Client: How does a binder grip a site where a few greasy side chains and an exposed strand sit among charged and polar residues? The target is a pyridoxamine 5'-phosphate oxidase N-terminal domain-containing protein from Chloroflexota, and the binder is a nanobody.

Target: MPVSHRDLLVRPVFAILSTLMPGGQPQSSLVWVDYDGTDLLINTTLERQKAKNMVADPRVTVLVVDPADTSRFIEVRGRVTSISEEGATAHADKLSQRYTGKPHFYGDIYPPQRQTQETRVIVKICPVKVTLDAFFNQPEPLSAGDTRR

Starting nanobody: QVQLVESGGGLVQAGGSLRLSCAASGSKPLPFAMGWYRQAPGKQRELVAAITLVGGTVYADSVKGRFTISRGNAKNTVYLQMNSLSVEDTAVYYCAAGLRPPRGEFSRPEYYDYWGQGTQVTVSS

This is the structural model for those sequences.
């Protein structure tokens, strides 16, 4: 992941996750996103449509736009490589703390009863192609004066 | 490493029932699909049933209506409920697991990365 935009993946910025429905129709949703230094992580349940889409077709796009500067963004085209139940509740709590300031996903965000009614998972997404805002991808200007760069 | 452990095989009279189980131990990622294949003496290994992580199923025509595949509460575990067994169901039954997204059909044996040692099912007349 480009160092210049890595903050967008670890700050409490909502991501847009796009998955593919049967027949190829993109479906987009707002998600909490995480980055482990290698892969993007999302936390969801097996019962949600996005999870069904990702099991059937692993191609996804994750877009994060800087809310303080809407011309600044990172788009990650990726592939789902794993879905894991292990540690998924603890990861949801980590994201709850980051995004809302509340420590318990089940109890503070969702009613505690939901925890036994669904299967919480961590989805790992391997980046395939990363696109940044065009301004950031420009070559550095030639040195020409003391106000450059 | 993933290891598949089958159980529930044995000897049963025709018309009887058996329930096979298989667990994918050591699998931190959940398998995207798991399934059962069988091989009778002198025959090629054939699909019996398979199920995806989100409940999509496929069955061989020869077992439709008699066999039911399901995933357990532990999503790394599958069961095969075999009802109305006949002598033709006598075979070694193998559990299989695929850890990569199936990208279409998960009924093909080439999709599966891991295989169990097999459990014998014998149906007596």
């Amino acid at each position: 992941m480009p160092v210049s935009h890595r903050d967008l993946l670890v700050r409490p910025v909502f991501a847009i996750l796009s998955t593919l429905m049967p027949g190829g129709q993109p479906q987009s949703s707002l998600v909490w996103v995480d980055y482990d230094g290698t892969d993007l992580l999302i936390n969801t349940t097996l019962e949600r449509q996005k999870a069904k889409n990702m099991v059937a077709d692993p191609r996804v796009t994750v877009l994060v736009v800087d809310p303080a500067d809407t011309s600044r963004f990172i788009e990650v085209r990726g592939r789902v490589t794993s879905i894991s139940e292990e540690g998924a509740t603890a990861h949801a709590d980590k994201l709850s703390q980051r995004y809302t300031g509340k420590p318990h996903f089940y109890g503070d965000i969702y009613p505690p009863q939901r925890q036994t009614q669904e299967t919480r998972v961590i989805v790992k997404i391997c980046p395939v192609k990363v696109t940044l805002d065009a301004f950031f991808n420009q070559p550095e200007p030639l040195s020409a004066g003391d106000t450059r760069r | 490493q993933v290891q598949l452990v089958e159980s529930g095989g044995g000897l049963v009279q025709a018309g009887g029932s058996l329930r096979l189980s298989c667990a994918a131990s050591g699998s931190k990622p959940l398998p995207f699909a798991m399934g059962w294949y069988r091989q009778a003496p002198g025959k090629q290994r054939e699909l019996v049933a398979a199920i995806t992580l989100v409940g999509g199923t496929v069955y061989a025509d020869s077992v439709k209506g008699r066999f039911t595949i399901s995933r357990g509460n532990a999503k790394n575990t599958v069961y095969l409920q075999m009802n109305s067994l006949s002598v033709e169901d006598t075979a070694v039954y193998y559990c299989a697991a695929g850890l990569r997204p199936p990208r279409g059909e998960f009924s093909r044996p080439e999709y599966y990365d891991y295989w169990g040692q097999g459990t014998q099912v014998t149906v007596s007349s």

Consultant: It has to cover the nonpolar surface while satisfying the polar groups it buries. All structures and binding effects here are predictions, not measurements. Numbering is sequential along each chain, with no antibody scheme.

In the starting nanobody's CDR1, Leu30 makes a backbone-to-backbone hydrogen bond with target Ile83, and Phe32 covers target Val55, Val80, Ser82 and Ile83. CDR2 also rests on Val55, while CDR3 reaches target Pro58. Each mutant is built on and compared with the template, the best nanobody so far.

Client: Which direction does binding move with proline 29 to tyrosine?

Consultant: Upward, by prediction, so this becomes the template. The CDR1 proline touches only target Ser82, whereas tyrosine lies against Ser84 too. Its larger ring probably helps by covering more of the strand.

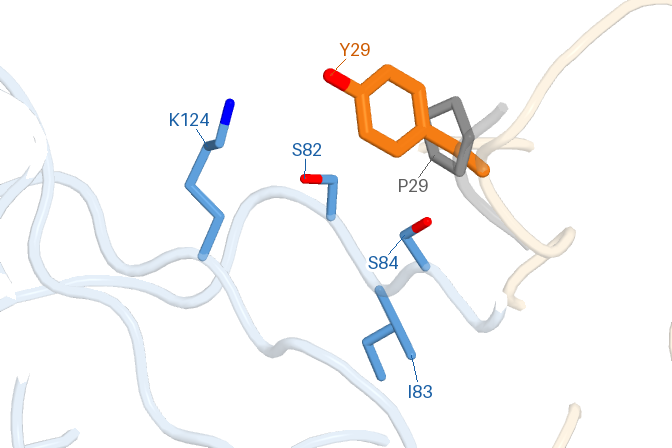
Proline 29 to tyrosine near target Ser82, Ser84 and Lys124, with the old side chain gray, the new one orange and target residues blue. The close-ups each come from a single predicted structure, whose polar contacts are dashed; the discussion ignores those that don't recur across predictions.

Client: Assume valine 54 becomes isoleucine. Is binding predicted to drop?

Consultant: Yes, sharply, and the template stands. This CDR2 valine rests against Lys52 and Val55 in a target helix. The mutant has no reliable bound structure, so lack of room for the extra carbon is only a guess.

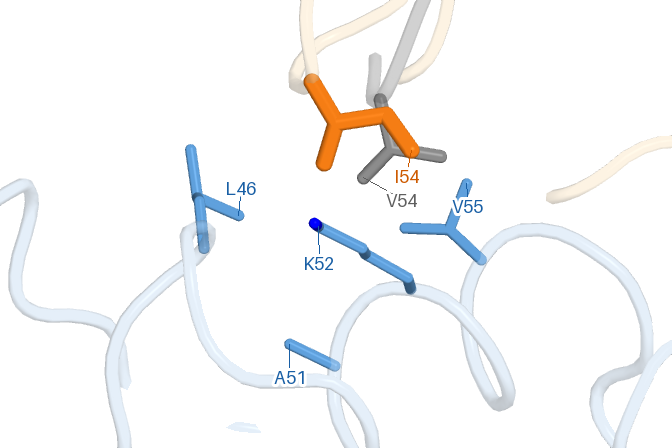
Valine 54 to isoleucine near target Leu46, Lys52 and Val55.

Client: What would you expect proline 101 to tyrosine to do to binding?

Consultant: I'd expect it to weaken greatly, so proline stays. In CDR3 it sits against target Pro58, while the tyrosine mutant cannot be placed with confidence. Proline's compact ring may both fit here and hold the loop in shape.

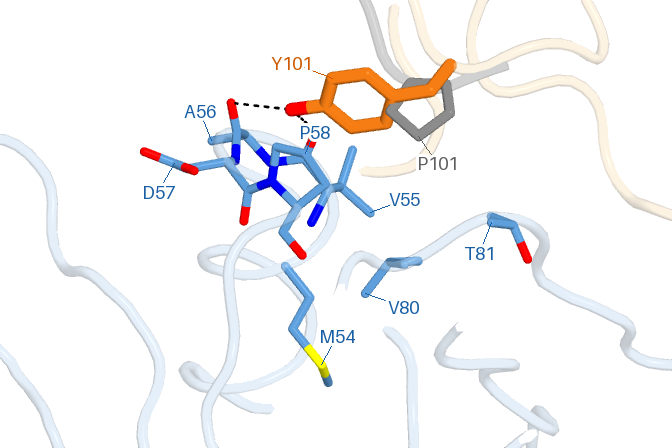
Proline 101 to tyrosine near target Val55, Pro58 and Val80.

Client: Would you keep or drop a mutant with leucine 99 to phenylalanine and arginine 103 to leucine?

Consultant: Keep it as the template; predicted binding improves. In CDR3, either residue at 99 only grazes target Thr81. Arg103 puts a positive charge near target Arg79, whereas leucine removes that charge and settles against target Pro58. Binder Leu30 also picks up contact with target Glu85. Relief of repulsion is plausible, but neither swap is tested alone.

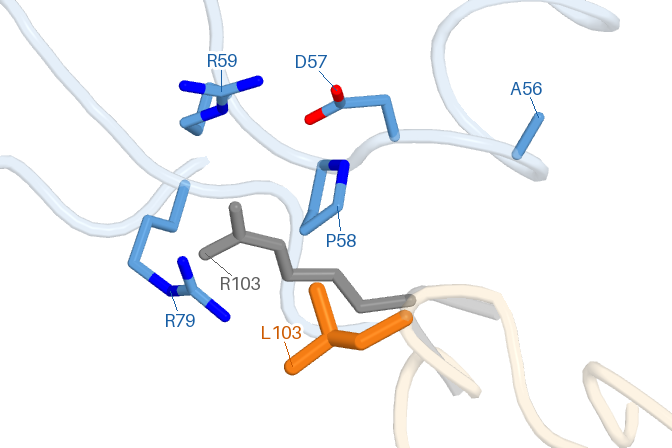
Arginine 103 to leucine near target Pro58, Arg59 and Arg79.

Client: How's binding affected by valine 58 to lysine?

Consultant: Very negatively, in the prediction, so valine stays. This CDR2 position has no consistent contact with the target, and the mutant's placement is uncertain. The contacts don't explain the loss.

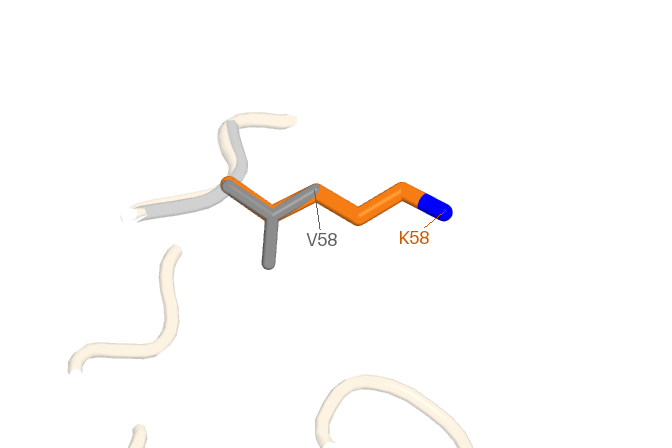
Valine 58 to lysine, overlaid on the earlier design's pose, with no target residue close enough to draw.

Client: Would leucine 30 to tyrosine with phenylalanine 99 to arginine bind less well than the template?

Consultant: Yes, far less well by prediction, and both are dropped. Leu30 pairs with the backbone of target Ile83 and leans on Glu85, while Phe99 only brushes target Thr81. No dependable complex emerges for the mutant. Tyrosine might crowd the strand, or the new charge might be unwelcome.

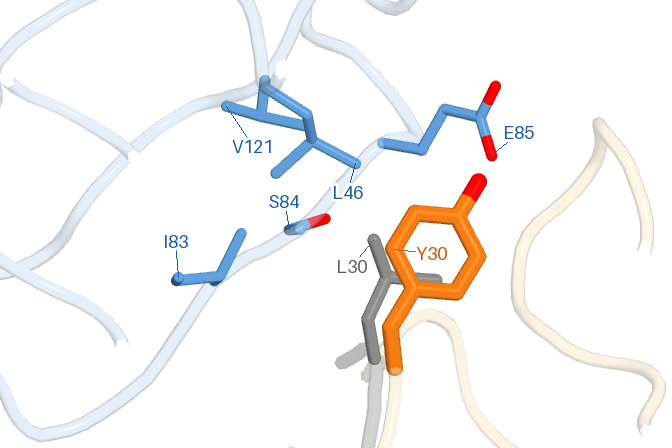
Leucine 30 to tyrosine, overlaid on the earlier design's pose, near target Ile83, Glu85 and Val121.

Client: Which way does binding move with glycine 56 to aspartate?

Consultant: Upward, as modelled, making this the template. Neither residue at this CDR2 position holds a steady target contact, and binder Lys28 loses its backbone hydrogen bond to target Ser84. The gain has no evident source in the contacts.

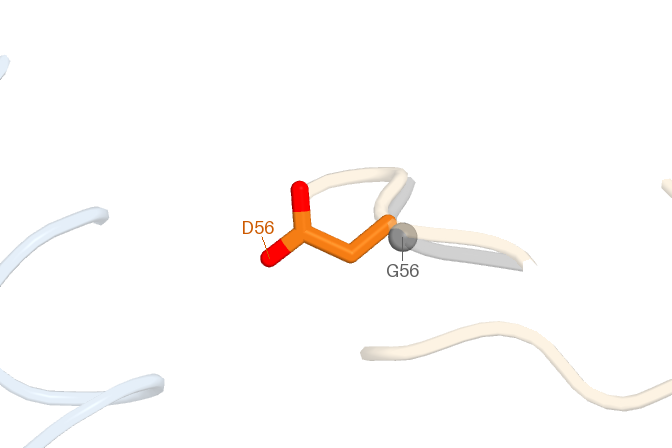
Glycine 56 to aspartate, with no target residue close enough to draw.

Client: Suppose we swap leucine 30 to isoleucine and leucine 103 to asparagine. Is binding predicted to drop?

Consultant: Yes, steeply, so both leucines stay. Ile30 keeps the backbone bond to target Ile83 and touches Ser84 and Glu85, but binder Tyr29 loses a hydrogen bond it makes to target Lys124 in the current template. Polar Asn103 only skims target Ala56 and Pro58, giving up leucine's packing. Either swap could be responsible.

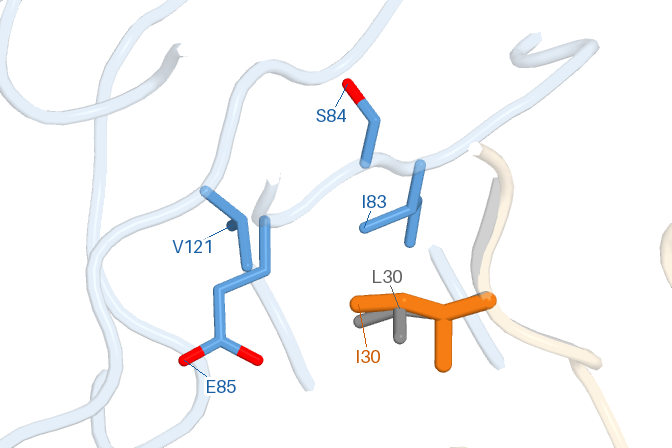
Leucine 30 to isoleucine near target Ile83, Ser84 and Glu85.

Client: What do you expect from tyrosine 29 to leucine with proline 102 to valine?

Consultant: Weaker predicted binding, so neither carries forward. Leu29 keeps target Ser82 but gives up Ser84 and, having no hydroxyl, the bond to Lys124. Binder Phe32 also loses target Thr81. Where Pro102 just grazes target Val55, valine bonds with its backbone and touches Ala56, and binder Leu103 gains a backbone bond to that alanine. These new hydrogen bonds apparently fail to offset the losses.

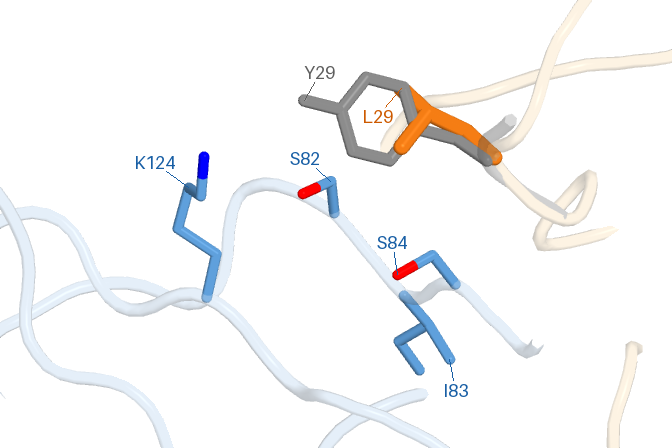
Tyrosine 29 to leucine near target Ser82, Ser84 and Lys124.

Client: Would you keep or drop leucine 30 to valine with proline 102 to glutamate?

Consultant: Drop it; computed binding suffers badly. Val30 retains the backbone bond but rests on target Ile83 instead of Glu85. Glu102 trades proline's faint contact with target Val55 for a salt bridge to Arg79, and binder Phe32 loses target Thr81. Pairing opposite charges is not enough to rescue this combination.

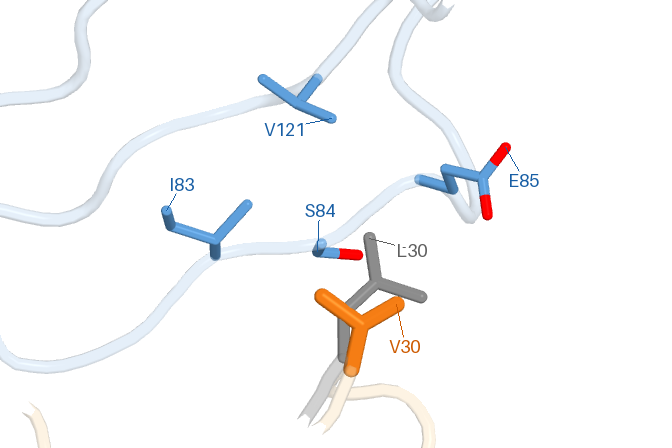
Leucine 30 to valine near target Ile83, Glu85 and Val121.

Client: How's binding affected by valine 54 to aspartate?

Consultant: It is predicted to fall heavily, so the template holds. Valine lies on target Lys52 and Val55, and the mutant finds no convincing placement. Despite the nearby lysine, a carboxylate probably suits this nonpolar contact poorly. Since isoleucine also loses, size seems to matter along with greasiness.

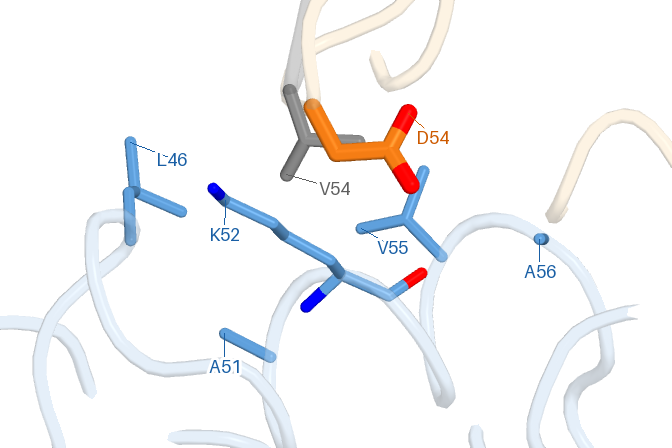
Valine 54 to aspartate, overlaid on the earlier design's pose, near target Lys52 and Val55.

Client: Would lysine 28 to threonine with glycine 104 to aspartate bind less well than the template?

Consultant: Yes, much less well, as modelled, and neither is kept. Lys28 brushes target Ser84, Glu85 and Glu86, while threonine settles on Glu86. Gly104 grazes target Ala56, but aspartate has no steady partner. CDR3 may need glycine's flexibility, though this pair alone cannot show that.

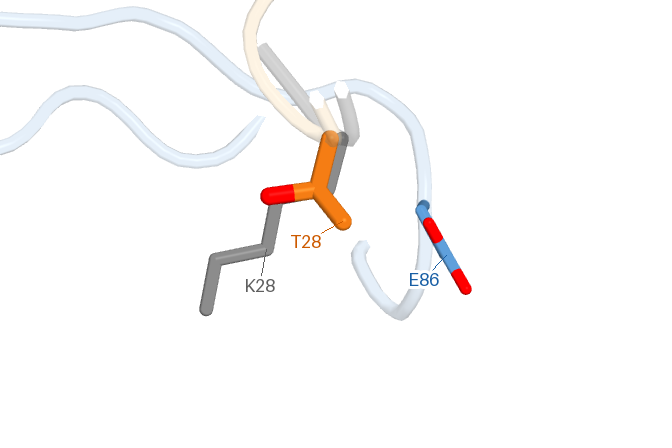
Lysine 28 to threonine in the double mutant, near target Glu86.

Client: Which direction does binding move with lysine 28 to threonine alone?

Consultant: Downward, by prediction, so lysine stays. Threonine again meets target Glu86, and binder Leu30 gains contact with target Ser84. Losing a positive charge beside the target's glutamates may outweigh that packing. The drop is milder than the pair's, suggesting that Asp104 adds harm there.

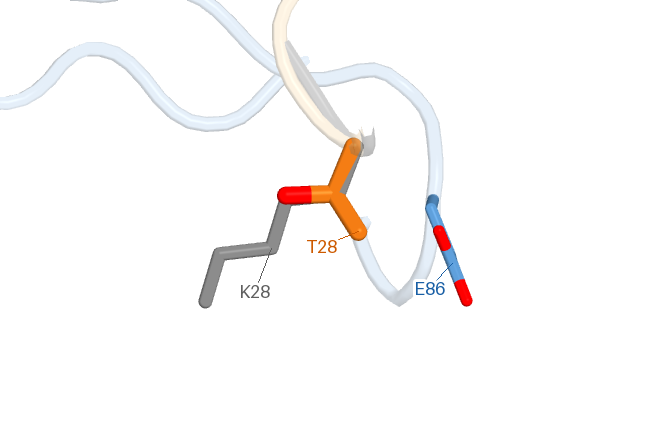
Lysine 28 to threonine alone, near target Glu86.

Client: Assume phenylalanine 32 becomes isoleucine. Is binding predicted to drop?

Consultant: Yes, by a lot, so phenylalanine stays. Its ring spans target Val55 and the stretch from Val80 through Ile83, whereas isoleucine reaches only Ile83. Binder Leu53 also loses target Val55, although Pro101 gains target Val80. A broad ring seems necessary to bridge helix and strand.

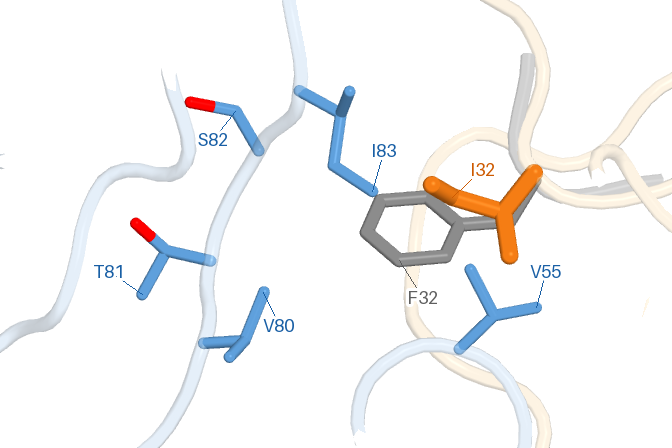
Phenylalanine 32 to isoleucine near target Val55, Val80 and Ile83.

Client: What would you expect leucine 30 to valine to do by itself?

Consultant: I'd expect much weaker binding, so leucine stays. The backbone bond survives, but packing again shifts from target Glu85 to Ile83. This swap is thus costly even without Glu102. Leucine's longer reach, with its branch farther from the backbone, may fit the strand better.

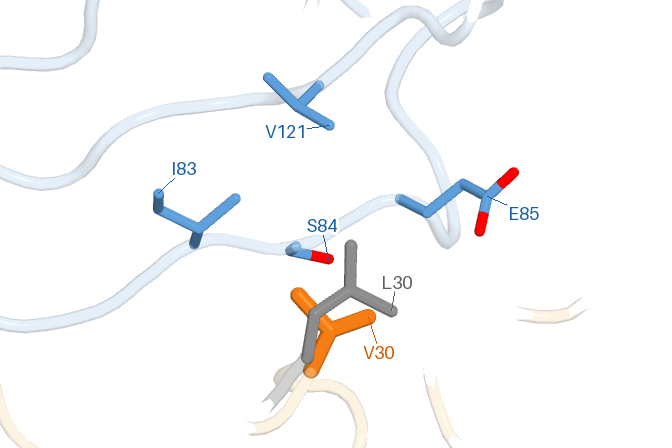
Leucine 30 to valine alone, near target Ile83, Glu85 and Val121.

Client: Which design is best overall?

Consultant: The one combining proline 29 to tyrosine, glycine 56 to aspartate, leucine 99 to phenylalanine and arginine 103 to leucine. It is predicted to bind far better than the start, with a confidently modelled interface.

Final nanobody: QVQLVESGGGLVQAGGSLRLSCAASGSKYLPFAMGWYRQAPGKQRELVAAITLVGDTVYADSVKGRFTISRGNAKNTVYLQMNSLSVEDTAVYYCAAGFRPPLGEFSRPEYYDYWGQGTQVTVSS

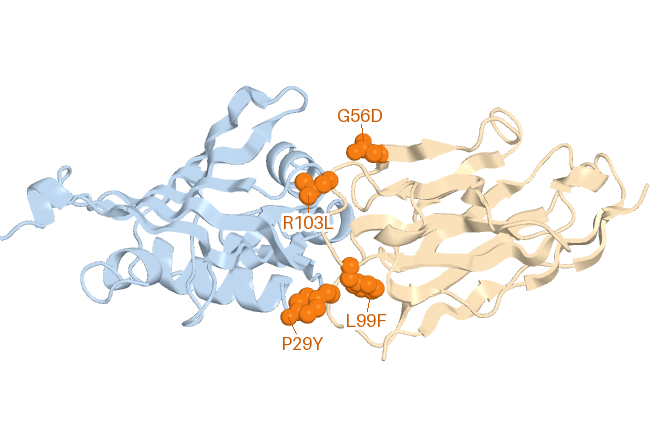
The final complex, with the target pale blue, the binder pale orange and side chains that differ from the start as orange spheres.

Client: What does this target want from a binder?

Consultant: The predictions favor a CDR1 fitted along the target strand: Tyr29 offering a ring to Ser82 and Ser84 and a hydrogen bond to Lys124, Leu30 pairing with Ile83 and reaching Glu85, and aromatic Phe32 bridging to Val55. Nonpolar binder Leu53 and compact Val54 cover the helix, while framework Lys75 rests on target Leu46 and Thr119. Binder Pro101 and Leu103 give target Pro58 nonpolar partners.

They also favor keeping binder Lys28 near the acidic loop, along with Asp56 and Val58, whose value the contacts leave unexplained. They disfavor valine at binder position 30, extra bulk or negative charge at 54, tyrosine at 101, losing the ring at 32, and possibly a positive charge beside target Arg79.